# Tuning a minibinder against a bacterial nucleotidyltransferase

The target was a nucleotidyltransferase family protein from Pseudomonadota, or possibly one domain of it. Its binding site combined a hydrophobic helix face, a strand bearing charged residues and neighboring loops.

Target sequence: MRPSERLQHQRAAILELATRHHAAHLRVFGSVLHGNDREDSDIDLLADFQPGSTLFDVFALQEALEALLECKVDLATPNGLHARIRDAVLSEARAL

Starting minibinder, 92 residues: MLELEALVKKENGEWWLYPSVDGNSENLEPWYLSGDEMSKEEQIATGKRYLRMVTPNLDIEDDDFEVEVGKDSVKVSLELDDEDAEKFLNKY

Modelled complex:
Amino acid sequence: MRPSERLQHQRAAILELATRHHAAHLRVFGSVLHGNDREDSDIDLLADFQPGSTLFDVFALQEALEALLECKVDLATPNGLHARIRDAVLSEARAL
Amino acid sequence: MLELEALVKKENGEWWLYPSVDGNSENLEPWYLSGDEMSKEEQIATGKRYLRMVTPNLDIEDDDFEVEVGKDSVKVSLELDDEDAEKFLNKY
Repeated sequence: MRPSERLQHQRAAILELATRHHAAHLRVFGSVLHGNDREDSDIDLLADFQPGSTLFDVFALQEALEALLECKVDLATPNGLHARIRDAVLSEARAL
Repeated sequence: MLELEALVKKENGEWWLYPSVDGNSENLEPWYLSGDEMSKEEQIATGKRYLRMVTPNLDIEDDDFEVEVGKDSVKVSLELDDEDAEKFLNKY
């Protein structure tokens, strides 16, 4: 099953996990967004974490998402994106 | 060659992670880690974990990391050759 299909099938569970880990506004970008993902593609996600969150909250969500989706998850935050790509990612990303 | 760094450091009783790329931290926000003590092992693991998080499209082995231990800090770094640097900068 491709990552894009897993993402669609597990949408509700993903949103629940995000909430439990203090994250919101989950967005998808990259190959999964464009539908040209392969079975070995990563899932590229963007999330906003509540004020007061630590880096460990980000790690925990990433690991939980990888366990749920059974594939690699690239979990990014707007301020954690390299400046070279930040505007492009933010403009293309779509809500989950 | 591109050098990615994660400096895990205690400041004013709090532990923070300071990312940089080729020594440049501009537009890379520091991360709060903990108000509790962190062992050197935890500091190193956190730095490695951060660098893995920001390089998901690279095949990073544990021995690829360089670790520099300080008094109240640890700096974890990855040196990317030109091919890996291109992948990192053009991931999206």

The binder's third strand and first helix initially covered the target helix around Leu55, Phe56 and Phe59, while its C-terminal end reached target Asp74, His82 and Arg84. All structures and binding outcomes here came from computation, and none was measured. Each candidate was built on, and compared with, the best design so far, called the template.

## 1. Pro56→Tyr/Lys91→Asn

Pro56→Tyr/Lys91→Asn came out behind in the prediction. Binder Pro56 had rested against target Asp74, and Lys91 had formed salt bridges with target Asp44 and Asp74. Removing the positive charge may have hurt, but the candidate could not be placed reliably on the target, leaving its new contacts unknown.

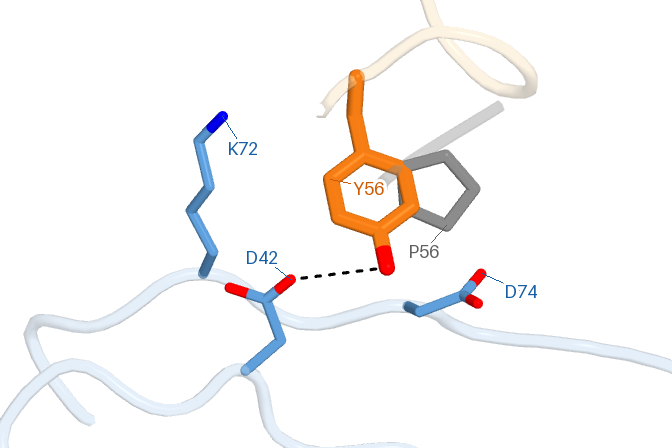
Pro56→Tyr near target Asp42, Lys72 and Asp74, with the old side chain gray, the new one orange and target residues blue. Throughout, dashed lines are the polar contacts of just the one model drawn; a bond that most other predictions lack is treated as absent in the text.

## 2. Tyr32→Leu

Tyr32→Leu was computed to be favorable and became the template. Both residues, on the binder's third strand, packed against target Thr54 and made a backbone hydrogen bond with target Leu55. The unchanged contacts did not explain the gain, though a nonaromatic side chain may have fitted more comfortably here.

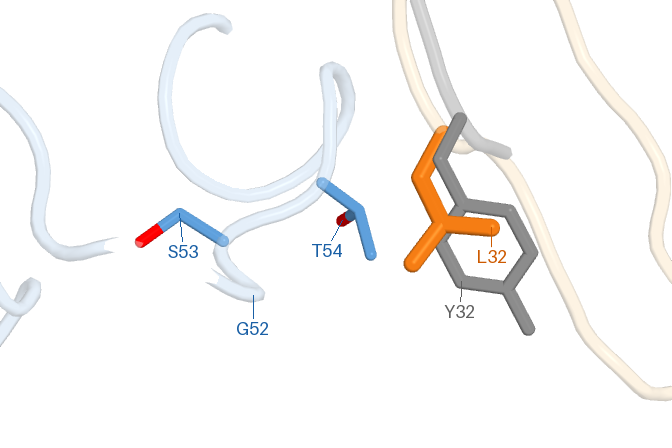
Tyr32→Leu beside target Gly52, Ser53 and Thr54.

## 3. Asn27→Asp/Val54→Gln

The prediction put Asn27→Asp/Val54→Gln ahead, and both substitutions were kept. Binder loop residue 27 retained its backbone hydrogen bond to target Arg86, and its new negative charge may have complemented that arginine. On the binder's first helix, Gln54 grazed target Gly80, where valine had made no steady contact. Either change could have been responsible.

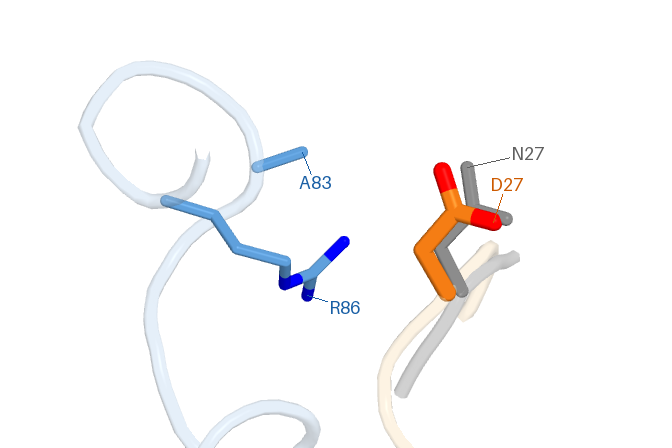
Asn27→Asp with target Ala83 and Arg86.

## 4. Pro56→Ile/Phe88→Trp/Lys91→Arg

Pro56→Ile/Phe88→Trp/Lys91→Arg came out ahead in the prediction, giving a new template. Binder Pro56 had touched target Asp74 and made a backbone hydrogen bond to target Lys72. Isoleucine gave up that bond but lay along target Lys72, Val73 and Asp74.

Binder Trp88 met target His82 as phenylalanine had. Lys91 by now only brushed target Ile85, and arginine added faint contact with target Asp44 and Asp74. Broader packing along the target strand was a plausible benefit, but no substitution was isolated.

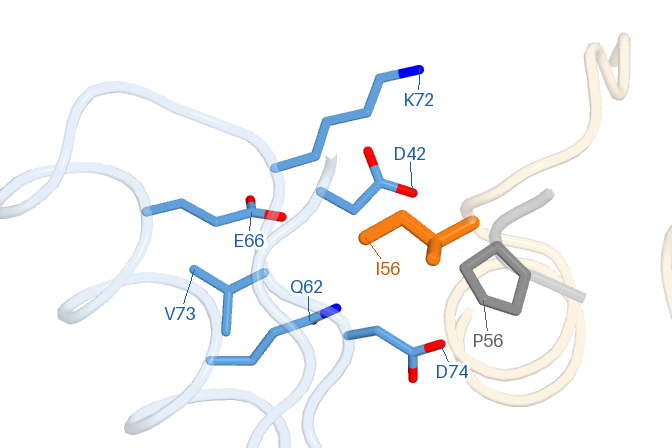
Pro56→Ile near target Lys72, Val73 and Asp74.

## 5. Ser20→Ala/Lys75→Leu

Ser20→Ala/Lys75→Leu was computed to be neutral, so the template stayed. These positions, on the binder's second and fifth strands, had no lasting target contact before or after. Elsewhere, binder Leu28 gained packing against target Gly80, and Leu33 against target Phe56, without evident benefit.

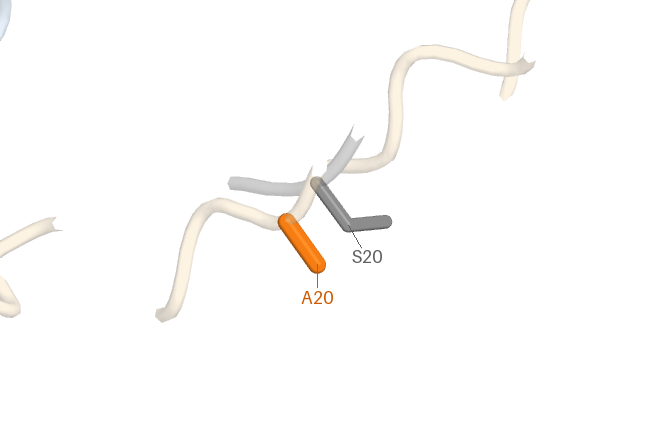
Ser20→Ala, with no target residue close enough to draw.

## 6. Leu17→Val/Asp27→Asn/Leu32→Tyr

With Leu17→Val/Asp27→Asn/Leu32→Tyr, the design fell behind in the prediction. All three binder positions kept their target partners: residue 17 with Leu55, residue 27 with Ala83 and Arg86, and residue 32 with Thr54 and Leu55. Contacts therefore offered little explanation. Restoring Tyr32 undid candidate 2 and probably contributed, although the other substitutions may also have mattered.

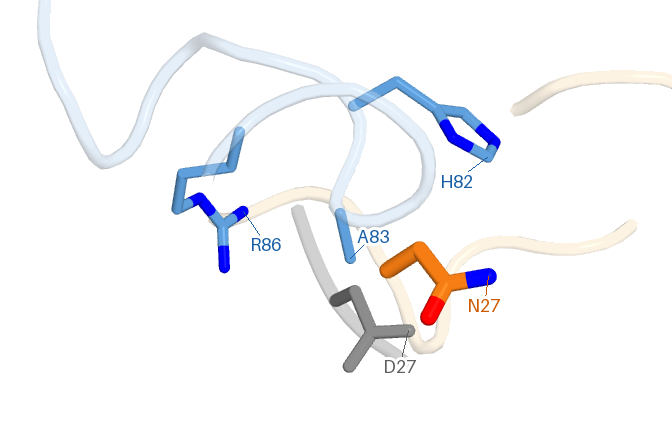
Asp27→Asn beside target His82, Ala83 and Arg86.

## 7. Leu2→Ile/Glu26→Asp

Leu2→Ile/Glu26→Asp came out level in the prediction and was not kept. Both were conservative changes, in the binder's first strand and a loop, and neither position engaged the target steadily with either side chain.

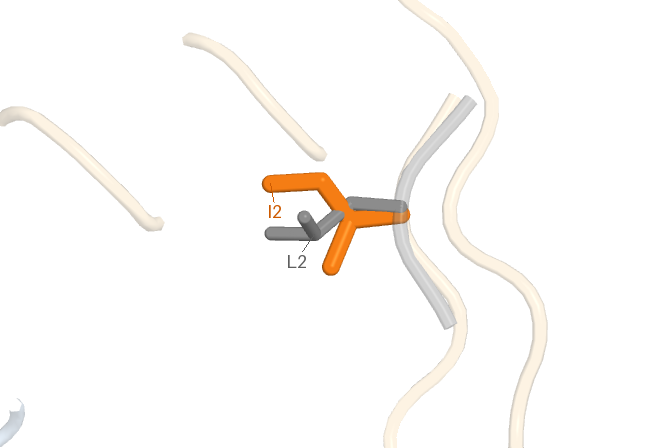
Leu2→Ile, with no target residue within drawing range.

## 8. Leu32→Met/Leu89→Phe

Leu32→Met/Leu89→Phe was computed to be favorable and was carried forward. Met32 preserved leucine's contacts with target Thr54 and Leu55. On the binder's second helix, Leu89 had packed only against target Arg84, whereas phenylalanine also reached target His82. An aromatic ring offers a broad face to such flat side chains, which may explain the gain.

Elsewhere, binder Glu29 gained a backbone hydrogen bond with target Asn79, Trp31 reached target Phe49 and Leu33 met target Phe56. Binder Asp27 lost its packing against target Ala83.

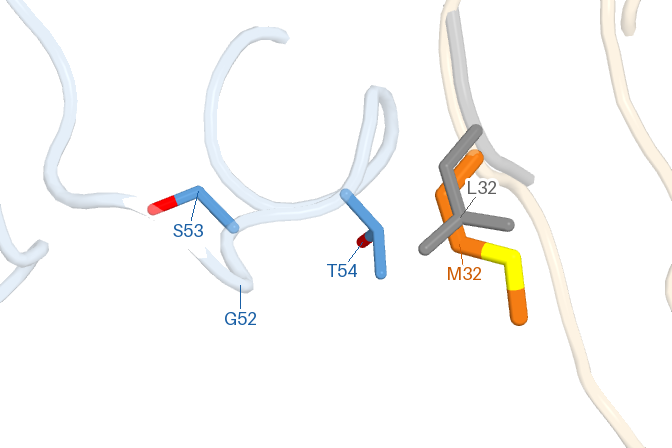
Leu32→Met next to target Gly52, Ser53 and Thr54.

## 9. Arg49→Val/Trp88→Gln

Arg49→Val/Trp88→Gln landed far behind in the prediction. From the binder's first helix, Arg49 had lain against target Phe59, hydrogen-bonded to Gln62 and formed a salt bridge with Glu63. Binder Trp88 had covered target His82. Valine lacks arginine's reach and charge, and glutamine lacks an aromatic face, so either loss could have hurt. No dependable bound structure emerged to show the new contacts.

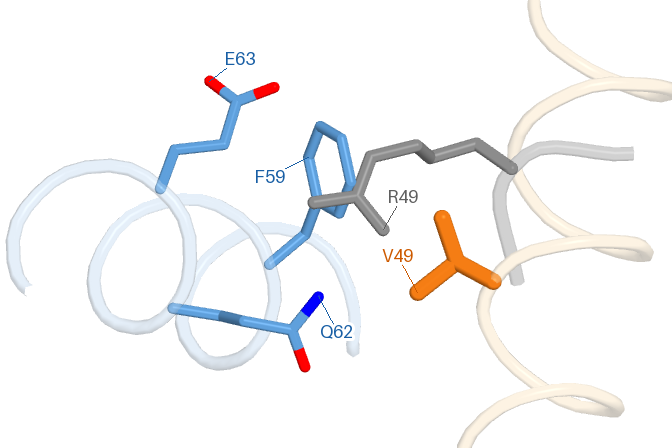
Arg49→Val with target Phe59, Gln62 and Glu63.

## 10. Leu28→Gly/Glu29→Leu/Arg91→Lys

Leu28→Gly/Glu29→Leu/Arg91→Lys was computed to be strongly unfavorable. Glycine lost Leu28's light contacts around target Gly80 and His82. Binder Leu29 still touched target Asn79, but glutamate's hydrogen bond to target Thr77 and backbone bond with Asn79 disappeared. Binder Trp31 also left target Phe49.

Lys91 formed a salt bridge with target Asp74, which arginine had only skimmed. A more flexible, less well bonded binder loop probably outweighed that addition.

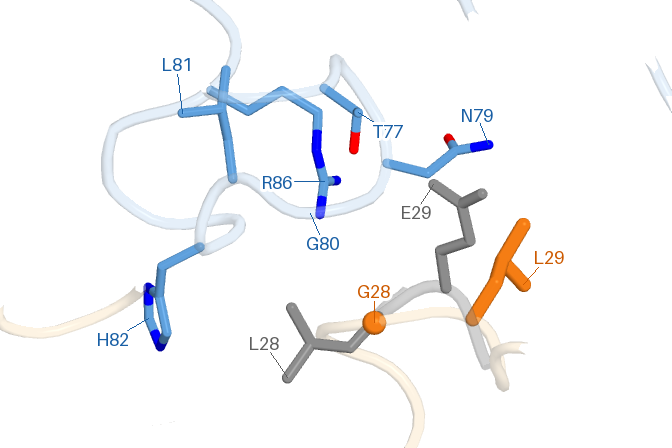
Glu29→Leu and Leu28→Gly near target Thr77, Asn79, Gly80 and His82.

## 11. Met53→Arg

The prediction placed Met53→Arg behind the template. Methionine, on the binder's first helix, had nestled against target Val58, Phe59 and Gln62. Arginine added hydrogen bonds to target Gln62 and the Leu75 backbone but lost Val58, while binder Arg49 lost its own bond to Gln62. The new polar contacts apparently did not repay the cost of placing a charge on a largely hydrophobic patch.

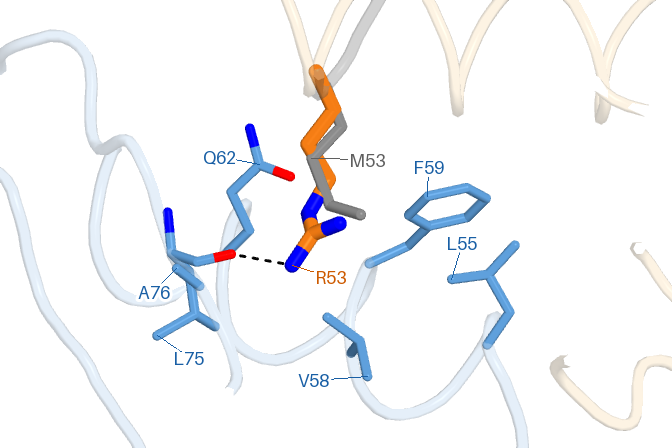
Met53→Arg among target Val58, Phe59, Gln62 and Leu75.

## 12. Thr46→Lys

Thr46→Lys came out far behind in the prediction. Threonine, also on the binder's first helix, had sat against target Phe56, but lysine lay against target Phe59 instead. Binder Leu33 lost Phe56 too, and Met53 lost its packing with target Gln62. This suggested that a long, charged side chain disturbed a snug fit between the helices.

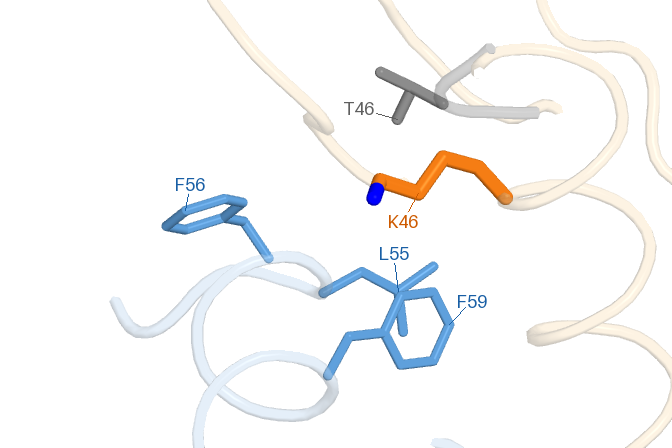
Thr46→Lys beside target Leu55, Phe56 and Phe59.

## 13. Met32→Leu

Met32→Leu left the prediction essentially unchanged, and methionine stayed. Packing against target Thr54 and the backbone bond with target Leu55 persisted, though binder Trp31 lost target Phe49. Because this candidate reversed half of candidate 8 at no clear cost, it pointed to Leu89→Phe as the main source of that earlier gain.

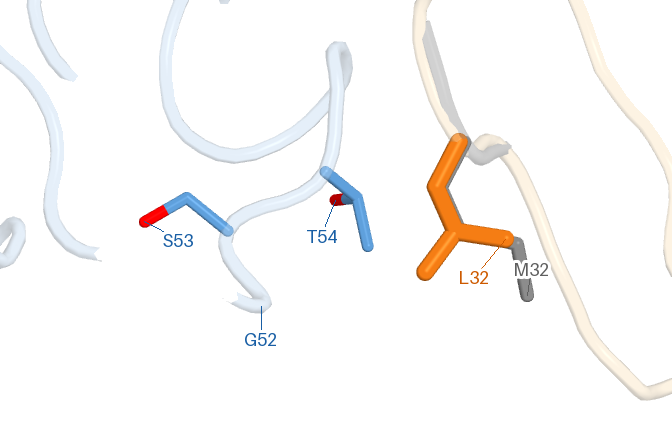
Met32→Leu with target Gly52, Ser53 and Thr54.

## 14. Asp27→Leu/Phe89→Asp

Asp27→Leu/Phe89→Asp was computed to be highly unfavorable. Binder residue 27 traded its backbone bond to target Arg86 for one with Ala83 and packing against His82. Asp89 kept neither of phenylalanine's target partners, His82 and Arg84. Binder Leu17, Val21 and Trp31 also lost target Leu55, His82 and Phe49, respectively. Removing the ring likely hurt, though the loop substitution could have shared in the disruption.

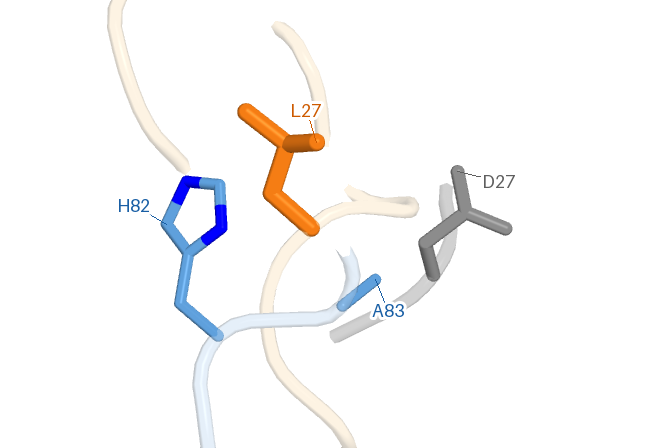
Asp27→Leu near target His82 and Ala83, with the old binder overlaid on the new pose.

## 15. Trp31→Tyr/Met53→Ser

Trp31→Tyr/Met53→Ser fell behind in the prediction. On the binder's third strand, tryptophan had spanned target Phe49, Thr54, Leu55, Val58 and Thr77, of which tyrosine retained only Leu55. Serine replaced methionine's packing on the target helix with glancing contact at target Phe59 and Asp74. Both smaller side chains probably left hydrophobic surface poorly covered, and a new hydrogen bond from binder Glu29 to target Asn79 did not compensate.

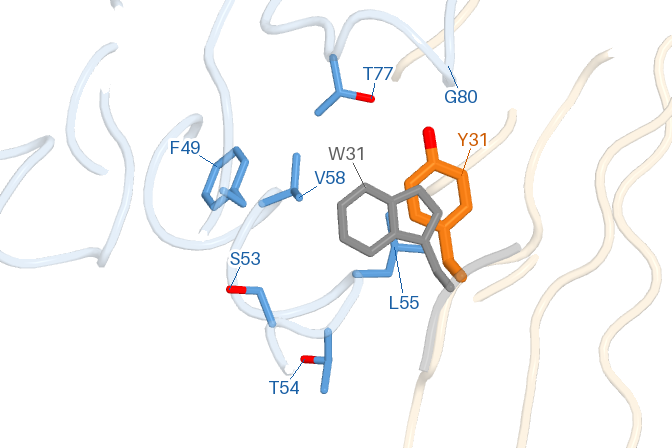
Trp31→Tyr among target Phe49, Thr54, Leu55, Val58 and Thr77.

## 16. Leu28→Thr/Trp31→Arg

For Leu28→Thr/Trp31→Arg, the computed result was strongly unfavorable. Binder Arg31 touched target Leu55 and hydrogen-bonded to Thr77, but lost tryptophan's wider packing. Thr28 kept only a light touch on target His82. Nearby, binder Asp27 shifted from target Arg86 to His82 and Ala83, binder Val21 left His82, and binder Glu29 lost its backbone bond with target Asn79. Charge in the hydrophobic pocket was a likely cause, though it was not tested alone.

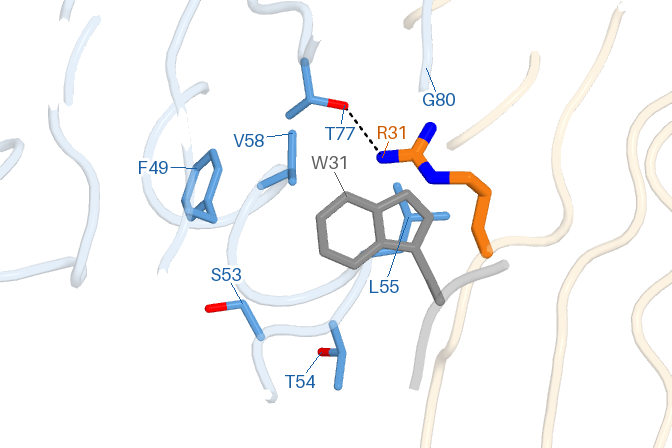
Trp31→Arg with target Phe49, Leu55, Val58 and Thr77.

## 17. Leu33→Val/Ile56→Val/Tyr92→Arg

Leu33→Val/Ile56→Val/Tyr92→Arg came out about even in the prediction and was not adopted. Binder Val33 kept target Leu55 and Phe56, while Val56 added target Asp42 and Val73 to Lys72 and Asp74. The binder's terminal Tyr92 had packed against target Phe29, Asp44, Asp74, Ile85 and Val89 and hydrogen-bonded to Asp74. Arginine replaced all this with a salt bridge to Asp74. Contacts around the target helix shifted too, so gains and losses may have cancelled.

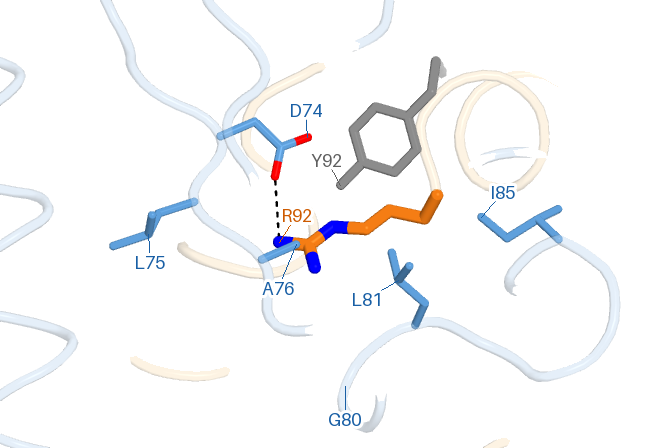
Tyr92→Arg near target Asp74, Leu81 and Ile85, with the old binder overlaid on the new pose.

## 18. Leu17→Val/Ile56→Arg

The prediction put Leu17→Val/Ile56→Arg far behind. On the binder's second strand, valine scarcely reached target Leu55, against which leucine had packed. Arg56 kept target Asp74 and lost Lys72, adding a salt bridge with target Glu66 and a hydrogen bond to the Val73 backbone.

Binder Asp27 and Leu28 gained contacts around target His82, but binder Trp31, Arg49 and Met53 lost contacts with target Phe49, Gln62 and Val58, respectively. Either substitution could have loosened the fit around the target helix.

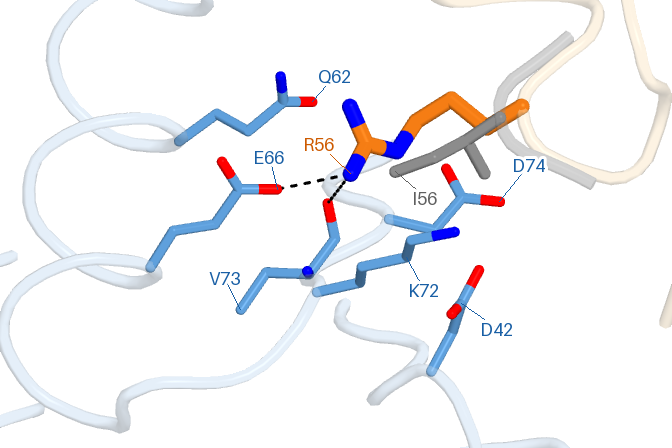
Ile56→Arg beside target Glu66, Lys72, Val73 and Asp74.

## The resulting design

Candidate 8 was the best overall and came out far ahead of the starting design in the prediction, with a confidently modelled interface. It carried Asn27→Asp/Tyr32→Met/Val54→Gln/Pro56→Ile/Phe88→Trp/Leu89→Phe/Lys91→Arg.

Final sequence: MLELEALVKKENGEWWLYPSVDGNSEDLEPWMLSGDEMSKEEQIATGKRYLRMQTINLDIEDDDFEVEVGKDSVKVSLELDDEDAEKWFNRY

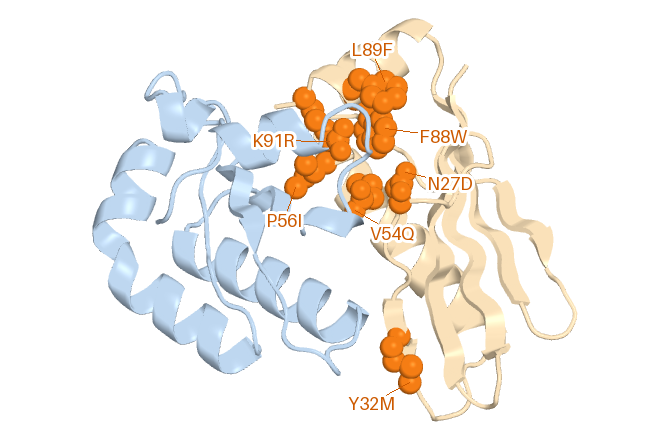
The final complex, with the target pale blue, the binder pale orange and side chains that differ from the start as orange spheres.

## What this target wanted from a binder

The predictions favored hydrophobic coverage of target Leu55, Phe56, Val58 and Phe59. The binder supplied it with a large aromatic at 31, compact threonine at 46 and methionine at 53, supported by Leu17, Leu33 and Tyr50. At binder position 32, leucine and methionine served about equally, and leucine was preferred to tyrosine.

Around target His82 and Arg84, the predictions favored phenylalanine at binder position 89, alongside Trp88. The best design also had binder Arg49 facing target Glu63, Asp27 and Glu29 bonding to target Arg86, Thr77 and Asn79, and an aliphatic residue at 56 against the target strand. Those choices and Trp88 were only tested in combinations, as was binder Tyr92, whose broad contacts appeared replaceable in one setting.

The predictions argued against long, charged side chains at binder positions 46 and 53 and, less directly, against charge at 31, 56 and 89 or a loosened loop at 28 and 29. New salt bridges and hydrogen bonds brought no computed net gain when hydrophobic packing was lost along the way.